Mutations in a nanobody modelled against a bacterial toxin

The target is a bacterial toxin, with the sequence: MPEILIRPRAREDLKAIWRYTLRQWGERQADLYLQQLDHGIRSLADFPELGVPCDQIRAGYRKLHVNRHLIFYRRDDSRVEIVRVLHQAMDIESHL

The starting nanobody, numbered sequentially along its chain, is: EVQLVESGGGLVQPGGSLRLSCAASGFTFSDYSMAWFRQAPGKEREFVAESDTNGNTAYGASVVGRFTMSRDDSKNTVYLQMNSLRAEDTAVYYCAALDIGPDLPITRYWGQGTLVTVSS

Folding the sequences together gives this model.
């Protein structure tokens, strides 16, 4: 089963999402939302092709849509590397 | 081991000011956001303020404009300046270090808390 690696920048993305949700909707909702994102990330260990290819943005990248965010990752036979977690409304190319 | 020690709580009259401190050890600020939370008896823990790893600050709606969070990186210490205090600010105030852990929820390291009482 591939190893999941979360890049430092993707880890900061997840923290920022949690903080934003905390400020807007409280601690309980922030925890639940981040749990949804974590579930999506962990599913890629079993189904690394679950996200769609987005080579037009970055060669070899795939994106998985979870709730209001896109999980950008790349993979090989041994690992799945989470590159960024960005809001679906963001200008993706300027943030990758 | 992460340690957070709050100080500066006490009794203060409405309209008064108080400054809380939180001395931190066992981690680097580059890895953690620092935050203040508070809990009044019978209520859920409430977000008060946060200073993230990029130096940005944010405040809960109930305290914005009255409280100011700051940090002194040379002392591994964060501060909460509380002005224009009201009775509803009475709570135990907690310092927290926030990081994403291997599992959910987000790993939060907590201090012991310091009591702030706003009363005539």
């Amino acid at each position: 089963m591939p190893e999941i690696l979360i890049r430092p920048r993707a880890r900061e993305d997840l923290k920022a999402i949690w903080r934003y949700t905390l400020r807007q909707w409280g601690e309980r909702q922030a925890d639940l939302y981040l749990q949804q994102l974590d579930h999506g990330i962990r599913s890629l260990a079993d189904f690394p092709e679950l996200g769609v290819p987005c080579d037009q943005i970055r060669a070899g990248y795939r994106k998985l849509h979870v709730n209001r965010h896109l999980i950008f990752y790349r993979r090989d036979d041994s690992r799945v590397e989470i590159v960024r977690v960005l809001h679906q409304a963001m200008d993706i190319e300027s943030h990758l | 081991e992460v340690q957070l020690v709050e100080s500066g709580g006490g009794l203060v009259q409405p309209g008064g000011s108080l400054r809380l401190s939180c001395a931190a050890s066992g981690f680097t600020f580059s890895d953690y956001s620092m935050a203040w939370f508070r809990q009044a008896p019978g209520k859920e823990r409430e977000f008060v303020a946060e200073s993230d790893t990029n130096g940005n600050t944010a405040y809960g709606a109930s305290v914005v404009g009255r409280f100011t969070m700051s940090r002194d990186d040379s002392k591994n210490t964060v501060y909460l300046q509380m002005n224009s205090l009201r009775a509803e600010d009475t709570a135990v105030y907690y310092c927290a270090a926030l990081d994403i852990g291997p599992d959910l929820p987000i790993t939060r390291y907590w201090g012991q808390g310091t009591l702030v009482t706003v009363s005539s």

All structures here are predictions, and every stated effect on binding comes from a computed interface score rather than an experiment.

Design 1 introduces I106W in the nanobody's CDR3, where the isoleucine rests against toxin W18 and L34. The modelled interface deteriorates, and the starting sequence remains the incumbent. No reliable binding pose emerges, possibly because the large indole is hard to fit in these surroundings.

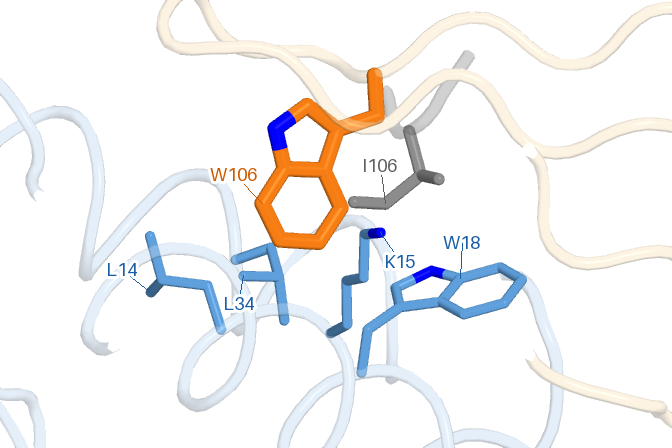
I106W near toxin L14, K15, W18 and L34, with the old side chain gray, the new one orange and the toxin residues blue. Each close-up shows one of several predicted models, with close polar atoms joined by dashes; the description keeps to bonds found in a majority of the models.

Design 2 combines T53I+L104F+R108M. T53 in CDR2 has no consistent partner. In CDR3, L104 lies against toxin L34 and D38, while R108 touches toxin W18 and forms salt bridges with E27 and D31. The variant is expected to be a weaker binder and is dropped. Its placement is uncertain. Losing the arginine's charge is a plausible cause, although the mutations cannot be separated.

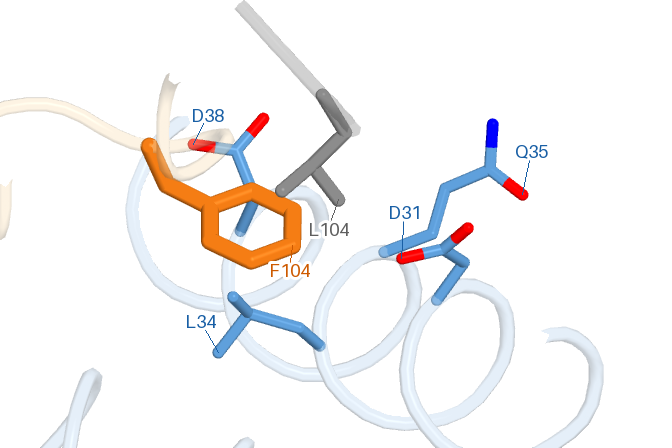
L104F, overlaid on the earlier pose, with toxin D31, L34, Q35 and D38.

Design 3 makes S33D+D52E+Y59Q. S33 in CDR1 grazes toxin R19, D52 in CDR2 forms a salt bridge with it, and Y59, also in CDR2, has no stable contact. The result is superior by the score and becomes the incumbent. Both D33 and E52 pair with R19, and E52 also packs against it. Q59 stays unengaged, and nanobody I100 loses a backbone hydrogen bond to toxin R11. Extra negative charge around R19 probably helps, though no single mutation can be credited.

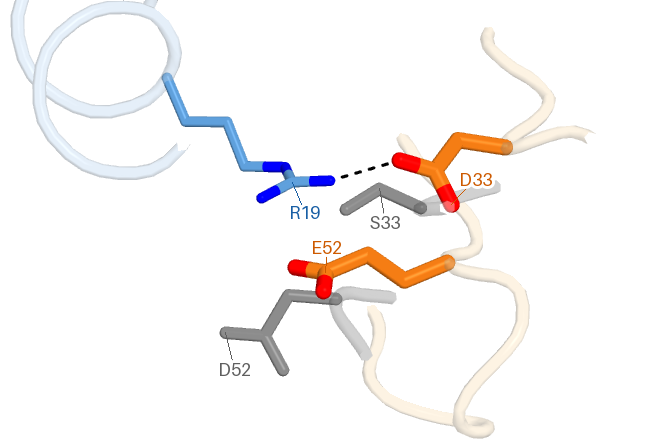
D52E and S33D beside toxin R19.

In design 4, I106S replaces the isoleucine that contacts toxin W18 and L34. The design is inferior by the score and is not kept. Serine only brushes toxin W18 and D31, and the pose shifts. Nanobody P105 moves onto W18 and L34, while F47 loses toxin L22 and R108 no longer packs against W18 or E27. A small polar residue seems unable to cover this hydrophobic patch.

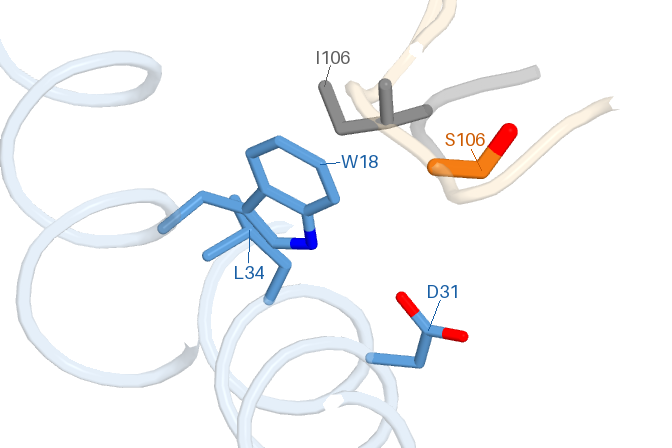
I106S with toxin W18, D31 and L34.

Design 5 tests R108F, at the arginine that lies on toxin W18 and pairs with E27 and D31. Weaker binding is expected, so design 3 stands. The model finds no dependable pose. An aromatic ring could in principle pack against tryptophan, but it cannot supply the positive charge that the acidic residues appear to favor.

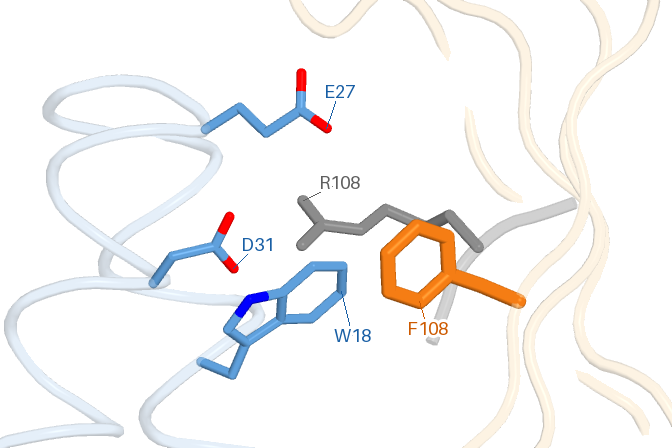
R108F, overlaid on the earlier pose, with toxin W18, E27 and D31.

Design 6 applies D33Q to the CDR1 aspartate paired with toxin R19. The modelled interface deteriorates, and the aspartate stays. The complex is not predicted with confidence. Glutamine can form hydrogen bonds but is neutral, which suggests that polarity alone is insufficient here.

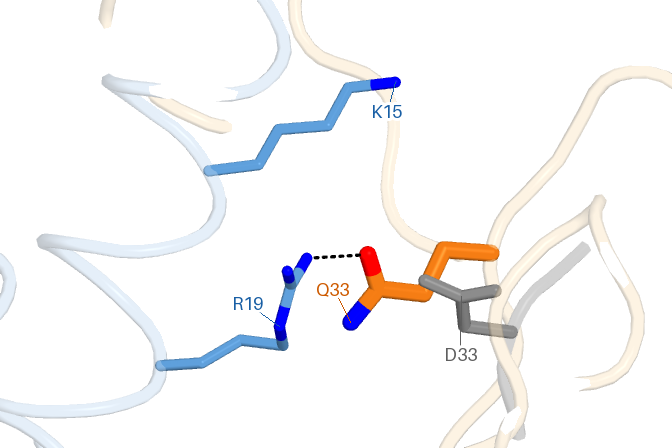
D33Q near toxin K15 and R19.

Design 7, R108E, again alters the partner of toxin W18, E27 and D31. It is far inferior by the score and is discarded. No clear pose is obtained. The likely reason is that charge reversal both removes the salt bridges and sets a carboxylate against an already acidic surface.

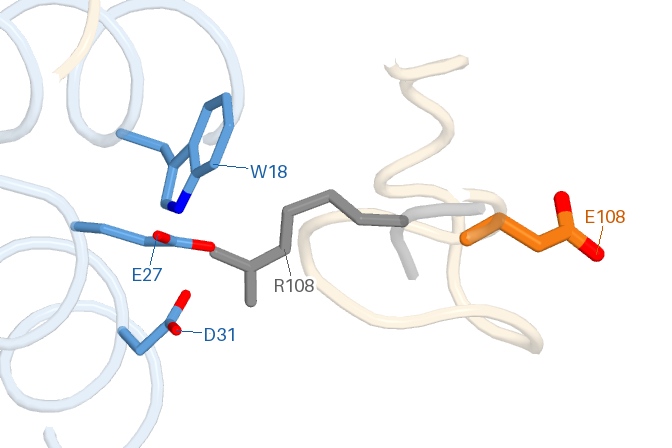
R108E, overlaid on the earlier pose, with toxin W18, E27 and D31.

Design 8 changes CDR3 with L98S+D103E+I106L. L98 contacts toxin W18, D103 lies just within reach of toxin R42, and I106 touches W18 and L34. This combination is expected to be a much weaker binder and is set aside. With no trustworthy pose, the cause is open. L98S is the least conservative mutation and may uncover W18, but it is not tested alone.

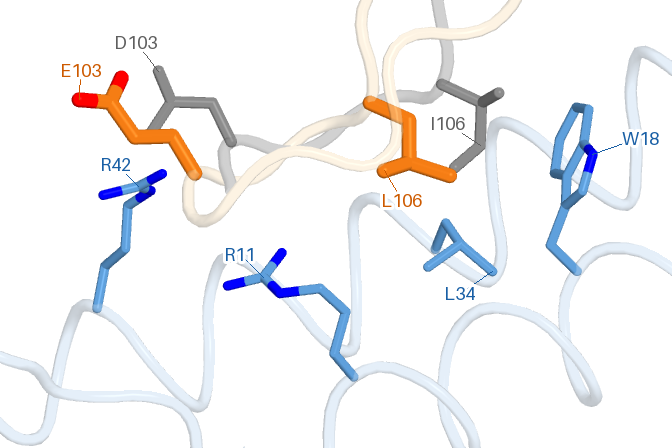
I106L and D103E with toxin R11, W18, L34 and R42.

Design 9 carries D33M, at the aspartate that forms a salt bridge with toxin R19. It proves inferior by the score, leaving design 3 in place. Its pose is also unresolved. Since neither glutamine nor methionine substitutes well, a short acidic side chain appears to suit this position.

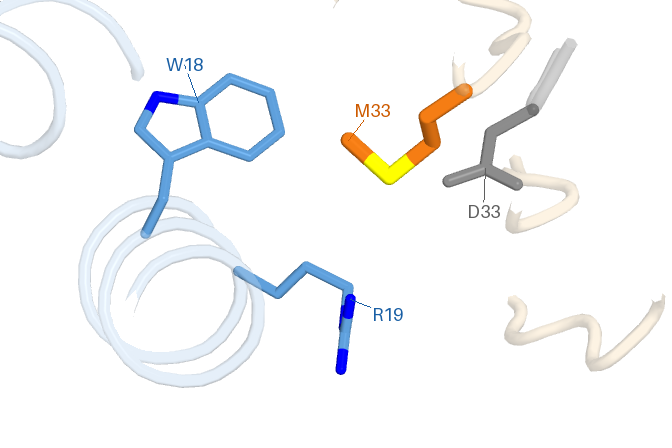
D33M near toxin W18 and R19.

Design 10 introduces E50F in CDR2, where the glutamate both packs against toxin R19 and pairs with its charge. The modelled interface improves, making this the incumbent. F50 lies against toxin R19 and R23. Nanobody F37 gains contact with toxin E27, and I100 regains toxin L14 and its backbone hydrogen bond to R11, while F47 loses R23 and R108 loses W18. With D33 and E52 already pairing with R19, a ring against the arginine side chains may be worth more than another carboxylate.

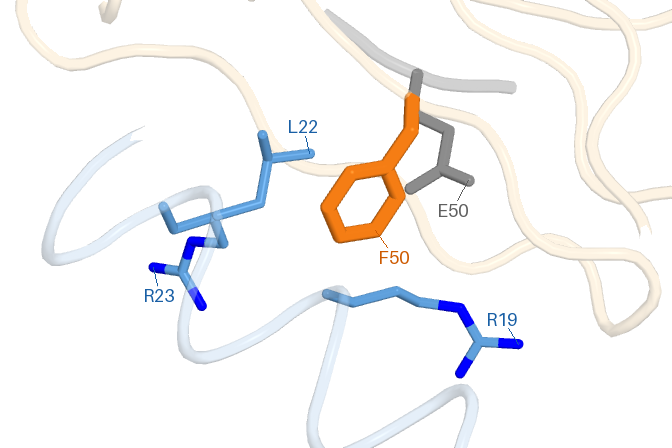
E50F with toxin R19, L22 and R23.

Design 11 repeats I106W in this background, where the isoleucine still contacts toxin W18 and L34. The variant is expected to be a weaker binder and is not adopted. W106 packs against toxin L14 and W18, and nanobody I100 loses both L14 and its hydrogen bond to R11. Gains elsewhere, including a salt bridge from D33 to toxin K15, do not compensate. The indole may compete with I100 for space.

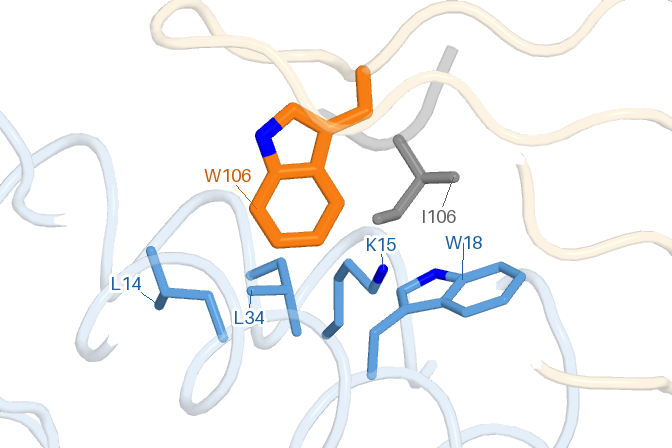
I106W with toxin L14, K15, W18 and L34.

Design 12 makes D103G in CDR3, where the incumbent's aspartate forms a salt bridge with toxin R42. The score is essentially unchanged, and design 10 is retained. Glycine makes only glancing contact with R42, so this ion pair seems to contribute little.

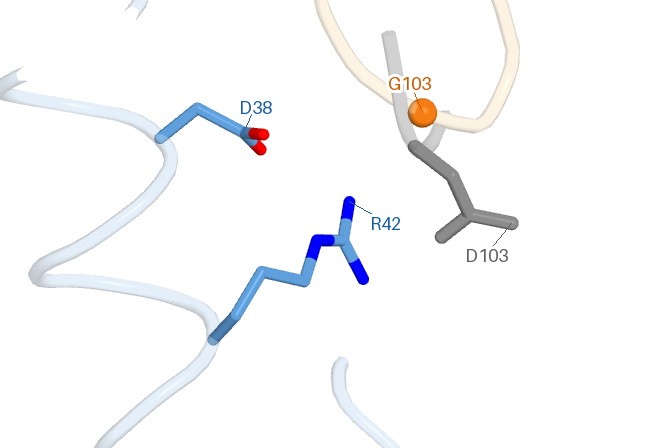
D103G near toxin D38 and R42.

In design 13, F50P replaces the ring lying against toxin R19 and R23. The modelled interface deteriorates sharply, and F50 is kept. No credible pose is found. Proline has little reach toward the arginines and lacks a backbone amide hydrogen, so it may also disturb the nanobody's local fold.

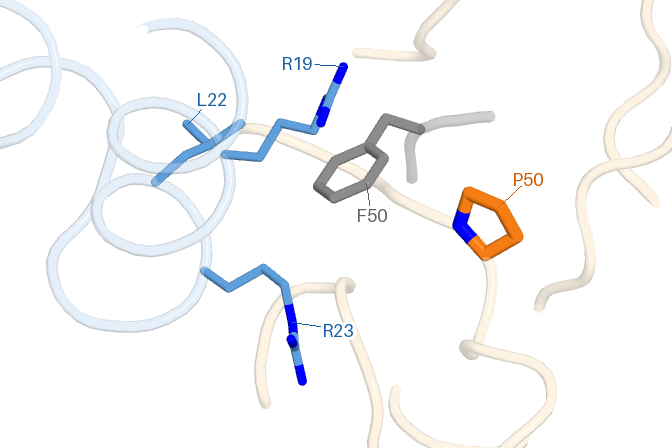
F50P, overlaid on the earlier pose, with toxin R19, L22 and R23.

Design 14 combines D33S+F50E+D99N. D33 pairs with toxin R19, F50 packs against R19 and R23, and D99 in CDR3 has no persistent partner. The design is far inferior by the score and goes no further. E50 restores its salt bridge with R19, but S33 and N99 make no lasting contact, and nanobody F37 loses toxin E27. Undoing the earlier mutations at 33 and 50 could explain the decline, although D99N may contribute.

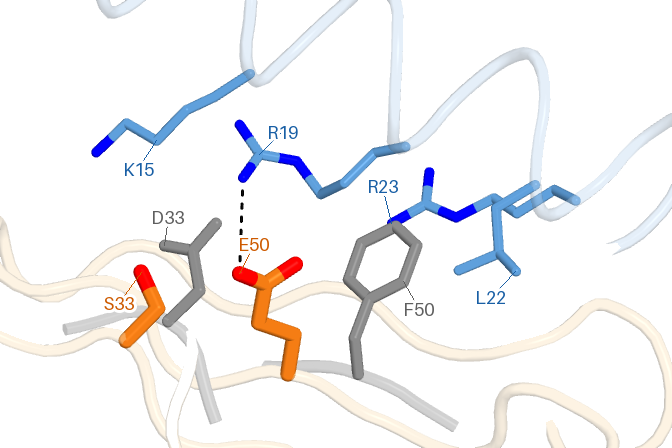
F50E and D33S with toxin K15, R19, L22 and R23.

Design 15 pairs I100M+I106W. I100 contacts toxin L14 and K15 and makes a backbone hydrogen bond to R11, while I106 touches toxin W18 and L34. This design is expected to be a stronger binder and takes over as the incumbent. M100 packs against K15 and W18, and W106 against L14, K15 and W18. Nanobody F47 regains toxin R23, to which Q59 adds a backbone hydrogen bond. Only I100M separates this sequence from design 11, so methionine helps when W106 is present, perhaps because its flexible, unbranched chain leaves room for the indole. Its value without W106 is untested.

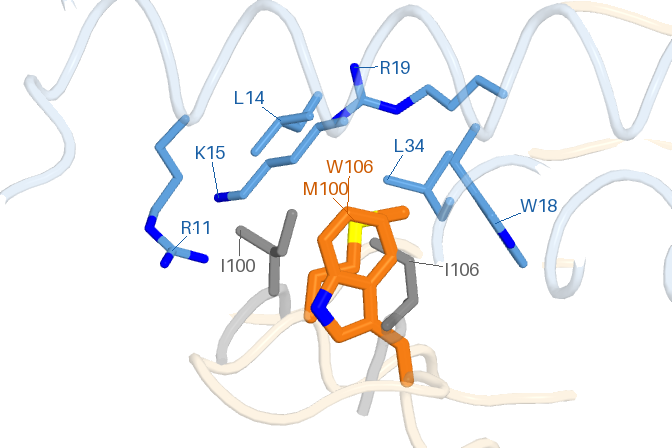
I100M and I106W with toxin R11, L14, K15, W18, R19 and L34.

Design 16 tests F50Y, at a phenylalanine that now packs against toxin R19. The modelled interface holds about level, and design 15 stays. Y50 contacts both R19 and R23, suggesting that the ring does the useful work and the hydroxyl is simply tolerated.

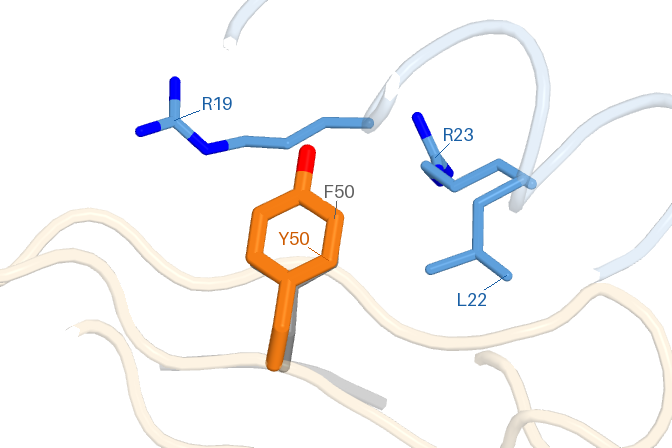
F50Y with toxin R19, L22 and R23.

Design 17 introduces F50E+A58D in CDR2, where F50 rests on toxin R19 and A58 on toxin R23. It is inferior by the score and is not carried forward. E50 nevertheless forms a salt bridge with R19, and D58 with R23. The cost of shedding water from these charges, together with the lost ring, may outweigh the ion pairs. This agrees with design 10, though the role of A58D remains unknown.

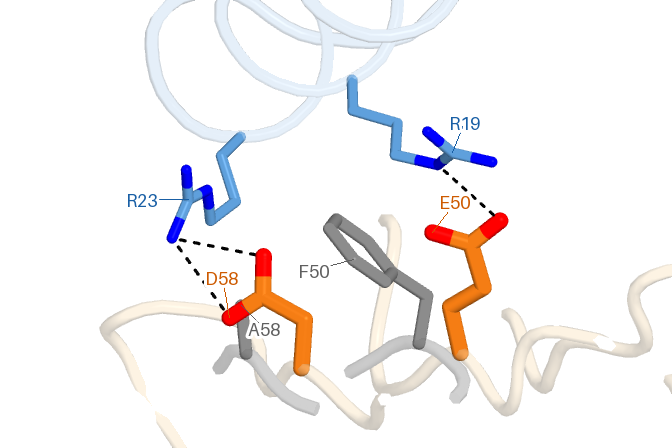
F50E and A58D beside toxin R19 and R23.

Design 18 applies P105I to a CDR3 proline that packs against toxin D31. The modelled interface improves, and the design becomes the incumbent. I105 itself has no steady partner. Nanobody M100 trades toxin W18 for R11 and L14 and gains a backbone hydrogen bond to R11, as G101 loses its own. Nanobody F37 also loses toxin L22. The benefit is probably indirect, with removal of the rigid proline letting the loop settle differently.

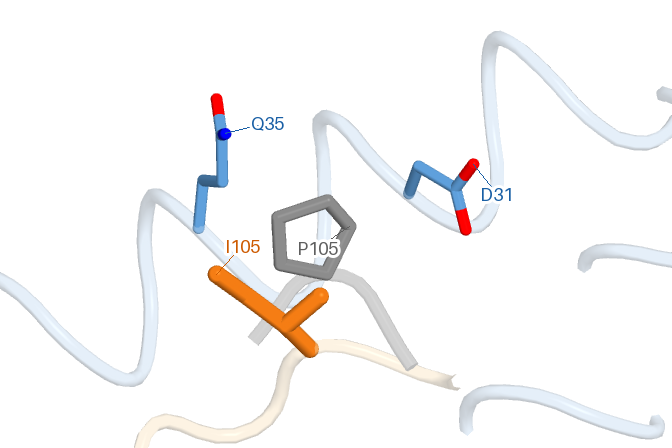
P105I near toxin D31 and Q35.

Design 19 makes G101S+R108K in CDR3. G101 lightly contacts toxin R11, and R108 pairs with toxin E27 and D31. A much weaker binder is expected, and neither mutation is kept. S101 still skims R11 and K108 preserves the salt bridges, while nanobody L104 loses toxin L37. These small differences do not explain so large a decline, and either mutation could be responsible.

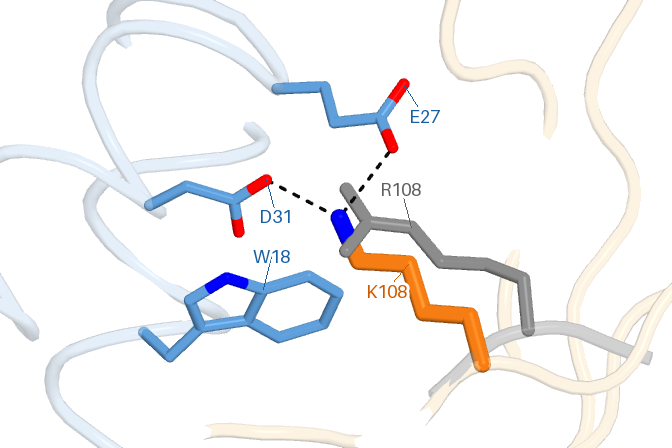
R108K with toxin W18, E27 and D31.

Design 18 is the best overall. It carries S33D+E50F+D52E+Y59Q+I100M+P105I+I106W, has a confidently predicted interface and is far superior to the starting nanobody by the score. Its sequence is: EVQLVESGGGLVQPGGSLRLSCAASGFTFSDYDMAWFRQAPGKEREFVAFSETNGNTAQGASVVGRFTMSRDDSKNTVYLQMNSLRAEDTAVYYCAALDMGPDLIWTRYWGQGTLVTVSS

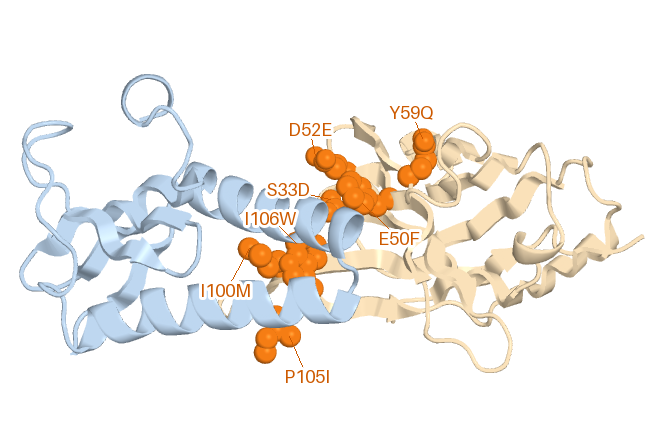
The final complex, with the toxin pale blue, the nanobody pale orange and side chains that differ from the start shown as orange spheres.

Against this toxin's helical surface, the predictions favor matched charges alongside hydrophobic packing. Toxin R19 is best served by acidic nanobody residues at 33 and 52 and by phenylalanine or tyrosine at 50. Toxin E27 and D31 favor arginine at nanobody position 108, with framework R45 also pairing with E27. Framework F37 and F47 cover toxin E27, L22 and R23.

In CDR3, the predictions favor substantial nonpolar side chains: L98 on toxin W18, M100 on R11, L14 and K15, L104 on L14, L34, L37 and D38, and W106 on K15 and W18. Isoleucine is preferred to proline at 105, probably for loop shape. The models argue against neutral residues at 33, neutral or acidic ones at 108, proline at 50, serine at 106, and W106 while I100 remains. They also suggest that additional salt bridges are no dependable substitute for good packing.